# Fitting a nanobody to the loops of a RidA family protein

How do you grip a surface made almost entirely of loops? This site on a RidA family protein mixes greasy side chains, charged groups and exposed backbone. A binder has to cover the nonpolar parts while compensating any polar group it takes away from water.

Here we compare variants of a 119-residue nanobody, each built on the best design so far, called the baseline. All structures and outcomes are computed, not measured.

Target sequence: MKTIHTDKAPAAVGPYSQAKIAGGFLFASGQVPINPETATVIEGGIEAQTEQVCKNIEAVLTEAGTDFSKVVKTTCFLADINDFKAFNEVYANYFISKPARSCVAVKDLPLGVSVEVEIIAEV

Starting nanobody: QLQLVESGGGLVQPGGSLRLSCEASGSISDNIVMAWYRQAPGKQRELVAWIWSEGVSAYADSVKGRFTISRDNAKNTVYLQMNSLRPEDTAIYYCAASEKVKGVITSHWGKGTPVTVSS

Predicted complex (target, then binder):
Amino acid sequence: MKTIHTDKAPAAVGPYSQAKIAGGFLFASGQVPINPETATVIEGGIEAQTEQVCKNIEAVLTEAGTDFSKVVKTTCFLADINDFKAFNEVYANYFISKPARSCVAVKDLPLGVSVEVEIIAEV
Amino acid sequence: QLQLVESGGGLVQPGGSLRLSCEASGSISDNIVMAWYRQAPGKQRELVAWIWSEGVSAYADSVKGRFTISRDNAKNTVYLQMNSLRPEDTAIYYCAASEKVKGVITSHWGKGTPVTVSS
């Protein structure tokens, strides 16, 4: 089992890793819209937040030696289900492999953000 | 616009304690997430702790068990109780508020309060 860490994605703030590799797969922690250079929450609405989430995911994928074409599963958490259409528009630009997906609305997300996305990818 | 003023920083010996305060110029109701960040010389800013409401908070691993974040909405104030301080806790500590209105996040920052932990 290999632990993945990169300074190009937000640091773990809790009892977790950015990602683990096991059994030929990358299991990544859910990403939130934090700018990894400043450690700050991205200002703006769902489109800006989802864009930052996808950039953070890209950094983790790259560190693991894989890419978006190898993503097999996403789990998407929205603070408001009415963001679904706008979320999908950004999501579709990155998740080109059309992974299996769960997308749900939740009561609250860390730091009050509007979106969190967790992935599983082949390595 | 919401203004944040930190206080309580200073010089302290290792093992000592400090209590940081962050007073807001307006209401910090439950729809505003309050947080403490810190930035050491030559380092990137890092999240120290955040609080959504009383009893709902999270901490960076490096401070868990030593630092406690709390808020008093009646006083528009957020606190960071820092115990068992270590030299690596030396940084400028910033209070931040993240306000979400109709899905749009706006952040507000204080000017910071310096904390130095050394013998």

Numbering runs sequentially along each chain, without an antibody scheme. Changes are always in the nanobody, whose binding loops are called CDRs.

## 1. What do isoleucine 105 to histidine and threonine 106 to arginine do?

In CDR3, Ile105 rests against target Val41 and Gln49 and forms a backbone hydrogen bond with Gly44. Thr106 grazes target Glu43.

Prediction: Computed binding goes down. His105 keeps the backbone bond and hydrogen-bonds to target Gln49 and Ser114, but binder Lys100 loses its bond to target Gly112. Arg106 stays peripheral. Histidine may be a poor substitute for hydrocarbon here, though either change could be responsible.

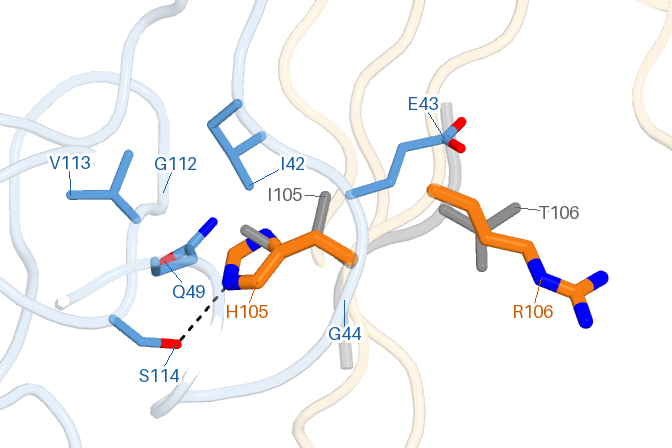
Isoleucine 105 to histidine and threonine 106 to arginine near target Glu43, Gln49 and Ser114, with old side chains gray, new ones orange and target residues blue. These views use one predicted model apiece and draw its polar contacts as dashes; some don't hold up in repeat predictions, and the text doesn't count them.

## 2. How does glycine 103 to histidine fare?

Gly103, in CDR3, lightly brushes the target at Gly44 to Ile46, Gln49 and Ser114.

Prediction: The change is expected to hurt. His103 touches and hydrogen-bonds to target Asp80, but that may not repay the loss of glycine's flexibility.

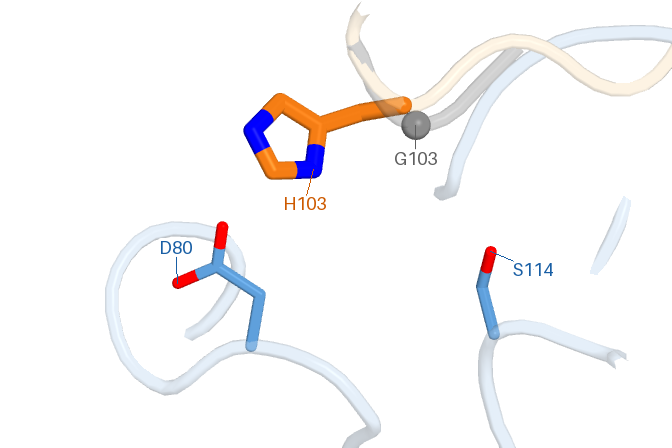
Glycine 103 to histidine, with target Asp80 and Ser114.

## 3. What about tyrosine 59 to glutamine?

Tyr59, in CDR2, skims target Val13 and Gly14.

Prediction: This is predicted to be neutral, and the baseline stays. Gln59 only skims target Val13, suggesting that neither side chain contributes much.

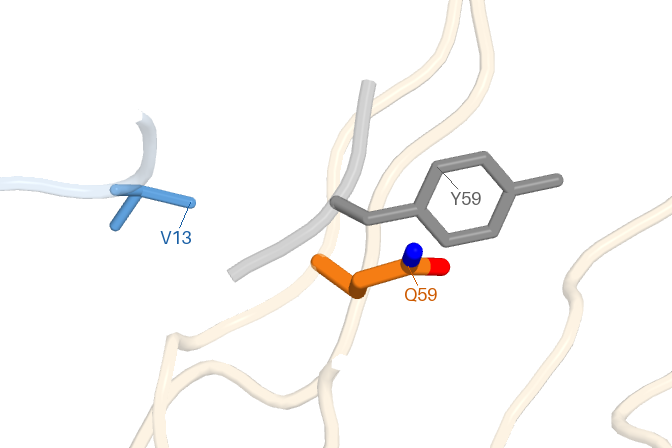
Tyrosine 59 to glutamine beside target Val13.

## 4. What follows from tyrosine 59 to asparagine and lysine 100 to histidine?

Tyr59 sits at the interface's edge, while Lys100 in CDR3 hydrogen-bonds to the backbone of target Gly112.

Prediction: The pair is predicted to be deleterious. Asn59 remains marginal, and His100 keeps the bond while settling against target Gly112. The contacts do not explain the decline.

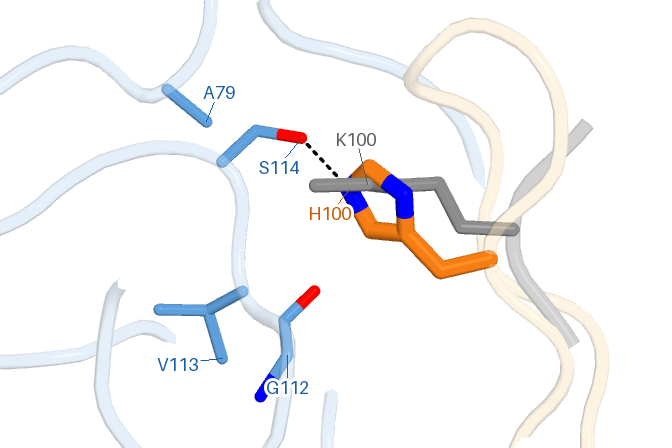
Lysine 100 to histidine near target Gly112, Val113 and Ser114.

## 5. What does glutamate 54 to aspartate do?

Glu54, in CDR2, has no lasting contact with the target.

Prediction: Computed binding goes up, and this becomes the baseline. Asp54 has no steady partner either. However, binder Trp52 and Asp61 gain hydrogen bonds to the backbones of target Leu109 and Val13, respectively, and Ile105 reaches target Val113. The shorter side chain may act indirectly, by changing how the nanobody sits.

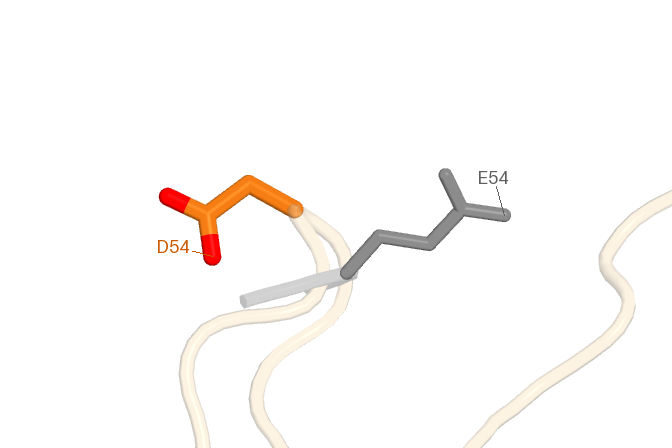
Glutamate 54 to aspartate, with the old binder overlaid on the new pose and no target residue near enough to draw.

## 6. How does valine 33 to alanine compare?

Val33, in CDR1, leans on target Leu111.

Prediction: Alanine is expected to hurt. It still touches target Leu111, but binder Leu47 no longer does, and the new bonds from binder Trp52 and Asp61 disappear. Valine's bulk probably supports the hydrophobic cluster around that leucine.

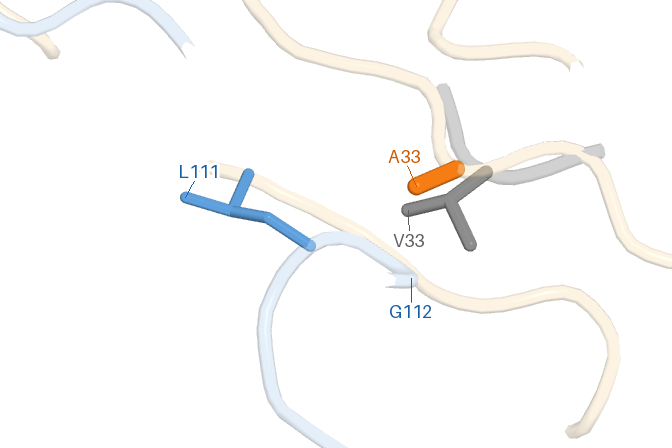
Valine 33 to alanine beside target Leu111 and Gly112.

## 7. What happens with isoleucine 105 to leucine?

Ile105 now lies against target Val41 and Val113, its backbone bonded to that of Gly44.

Prediction: Leucine is predicted to be beneficial and is carried forward. It retains the target Val41 and Gly44 contacts, although binder Tyr37 loses its hold on target Ala39. Different branching may fit more comfortably, but the contacts show no clear cause.

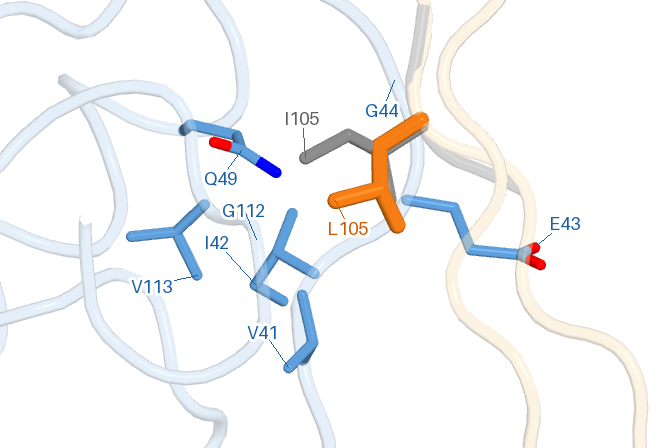
Isoleucine 105 to leucine among target Val41, Gly44 and Val113.

## 8. What do aspartate 54 to asparagine and leucine 105 to lysine do?

In this baseline, Asp54 forms a salt bridge with target Lys107, close to the negatively charged Asp108. Leu105 contacts target Val41 and Gly44.

Prediction: Computed binding goes down sharply, and no reliable bound arrangement emerges. Removing a salt bridge and placing charge against a greasy patch could both contribute.

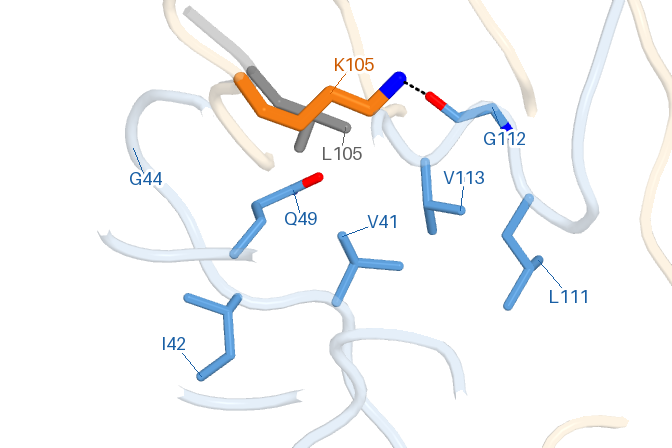
Leucine 105 to lysine, with target Val41, Gly44 and Val113.

## 9. What about aspartate 54 to tryptophan?

Asp54 presents a small acidic group to target Lys107 and Asp108.

Prediction: Tryptophan is predicted to be strongly deleterious. The ring lies against target Asp108, but the salt bridge is gone, as are the bonds from binder Trp52 and Asp61 to the target backbone. Its bulk may unseat this side of the interface.

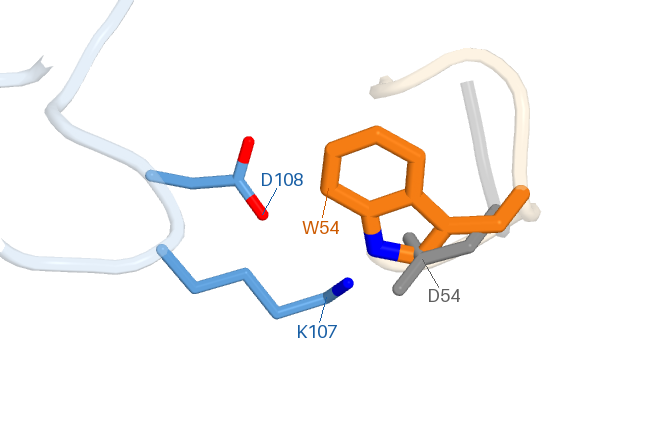
Aspartate 54 to tryptophan beside target Lys107 and Asp108.

## 10. How does serine 107 to arginine fare?

Ser107, in CDR3, sits against target Glu43 and hydrogen-bonds to it through its own backbone.

Prediction: This is expected to hurt badly. Arg107 adds hydrogen bonds to target Thr40 and Val41, yet binder Trp52 loses its bond to target Leu109. Arginine beside glutamate looks attractive, but accommodating it may shift the binder at a cost elsewhere.

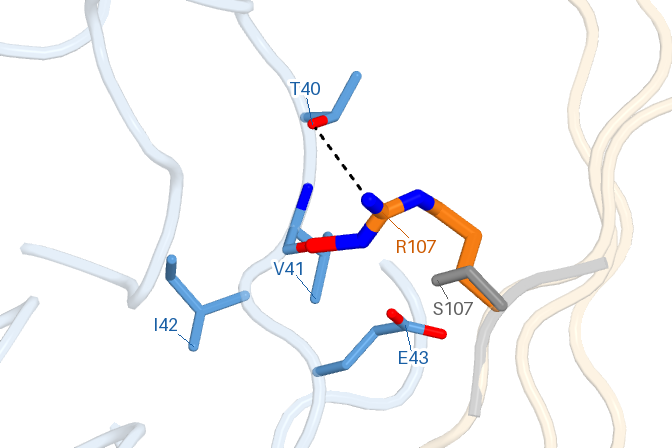
Serine 107 to arginine near target Thr40, Val41 and Glu43.

## 11. What comes of lysine 100 to tryptophan and serine 107 to lysine?

Lys100 hydrogen-bonds to target Gly112 and Ser114, while Ser107 contacts target Glu43.

Prediction: Computed binding goes down steeply, leaving no trustworthy pose to inspect. A long cation at binder position 107 is again suspect, though tryptophan could also disrupt the loop.

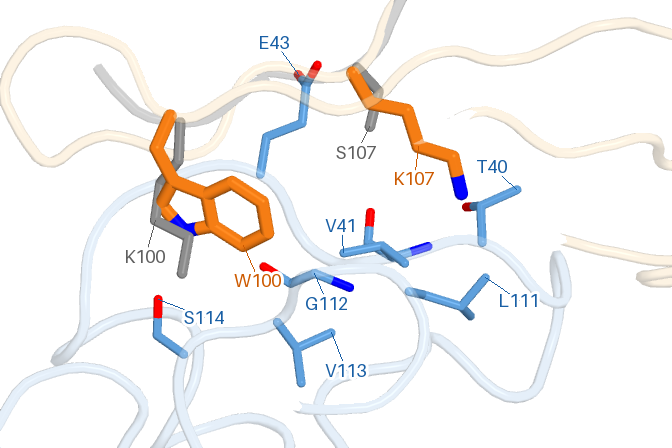
Lysine 100 to tryptophan and serine 107 to lysine, overlaid on the baseline pose near target Glu43, Gly112 and Ser114.

## 12. What do serine 98 to tyrosine and valine 104 to lysine do?

Within CDR3, Ser98 scarcely reaches target Leu111, and Val104 rests on target Gly44.

Prediction: Together they are expected to help, and both join the baseline. Tyr98 spans target Val41 and Leu111 and hydrogen-bonds to the Val41 backbone, while Lys104 keeps valine's contact. Binder Tyr37 regains target Ala39, and Ser107 adds a bond to target Glu43. Tyrosine plausibly fills a gap, but this variant cannot divide the credit.

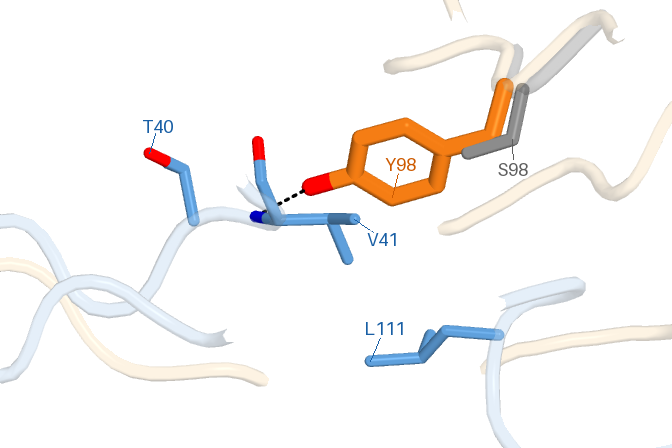
Serine 98 to tyrosine, with target Thr40, Val41 and Leu111.

## 13. How do tyrosine 98 to phenylalanine and leucine 105 to histidine compare?

Both old residues touch target Val41. Tyr98 also bonds to its backbone and reaches target Leu111.

Prediction: The pair is predicted to be highly deleterious. Phe98, lacking the hydroxyl, loses that bond and also the Leu111 contact. His105 again bonds to target Gln49 and Ser114. Those polar gains apparently cannot offset the losses, though neither change is isolated.

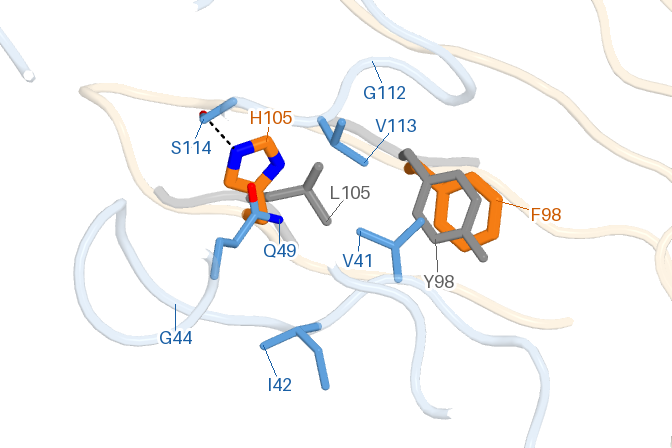
Leucine 105 to histidine and tyrosine 98 to phenylalanine near target Val41, Gln49 and Ser114.

## 14. What about leucine 105 to arginine and serine 107 to arginine?

Leu105 and Ser107 line the target loop carrying Val41, Glu43 and Gly44.

Prediction: These changes are expected to hurt greatly, and the binder cannot be placed with confidence. Long, charged side chains probably fit poorly here, in keeping with earlier variants.

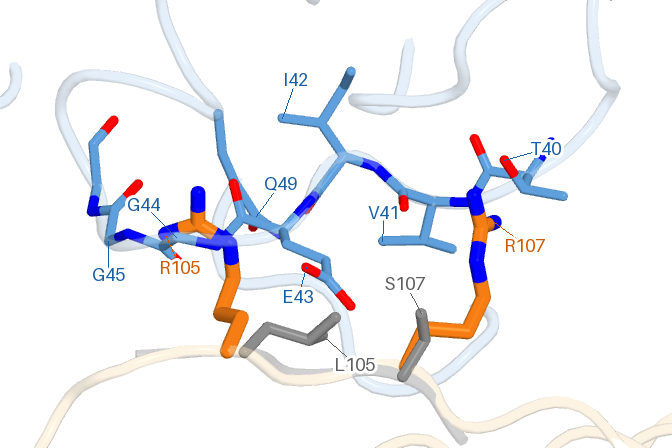
Leucine 105 to arginine and serine 107 to arginine, overlaid on the baseline pose near target Val41, Glu43 and Gly44.

## 15. What does glycine 103 to isoleucine do?

Gly103 makes glancing contact with target Gly44, Gly45 and Ser114.

Prediction: Computed binding goes down. Ile103 merely brushes the same target glycines. As with histidine, the cost may lie in restricting the loop's shape.

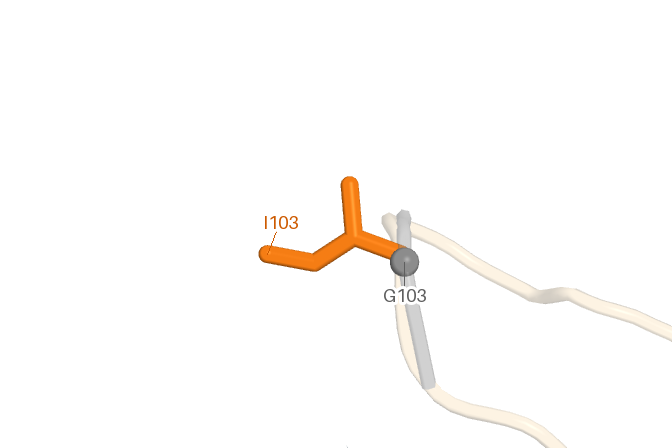
Glycine 103 to isoleucine, with no target residue near enough to draw.

## 16. What happens with tyrosine 98 to aspartate?

Tyr98 bridges target Val41 and Leu111 and bonds to the Val41 backbone.

Prediction: Aspartate is predicted to be severely deleterious. It hardly reaches either residue, and binder Tyr37 and Ser107 lose hydrogen bonds too. This single change suggests that tyrosine matters, although putting charge between hydrophobic residues may add its own penalty.

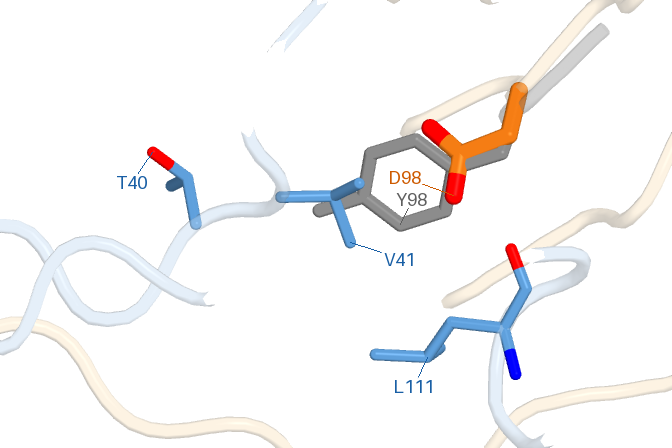
Tyrosine 98 to aspartate, with target Thr40, Val41 and Leu111.

## The resulting design

Variant 12 is the best overall, with predicted binding far above that of the start. It carries glutamate 54 to aspartate, serine 98 to tyrosine, valine 104 to lysine and isoleucine 105 to leucine.

Final nanobody: QLQLVESGGGLVQPGGSLRLSCEASGSISDNIVMAWYRQAPGKQRELVAWIWSDGVSAYADSVKGRFTISRDNAKNTVYLQMNSLRPEDTAIYYCAAYEKVKGKLTSHWGKGTPVTVSS

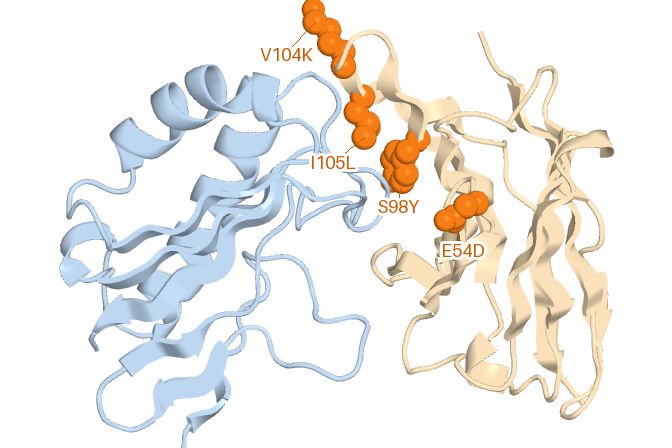
The final complex, with the target pale blue, the binder pale orange and side chains that differ from the start as orange spheres.

## What this target wants from a binder

The predictions favor hydrophobic cover for target Leu111 and Val41. Binder Val33, Leu47 and Trp50 surround the leucine, Leu105 meets the valine, and Tyr98 links both with a ring whose hydroxyl can bond to backbone. Binder Tyr37, Trp52, Asp61 and the main chain of Leu105 also hydrogen-bond to the target's backbone, while Trp109 covers target Thr40.

Around that core, the models favor small binder residues: aspartate at 54, glycine at 103 and serine at 107. Position 59 tolerates glutamine, and lysine at 104 is supported only alongside Tyr98.

The predictions argue against shrinking binder Val33, placing aspartate at 98, or adding bulk at 54, 103 or 107. Histidine, lysine and arginine at 105 also look unfavorable, as does replacing Lys100, though these appear only in paired changes. Above all, they favor preserving the fit across both target loops over adding a local hydrogen bond.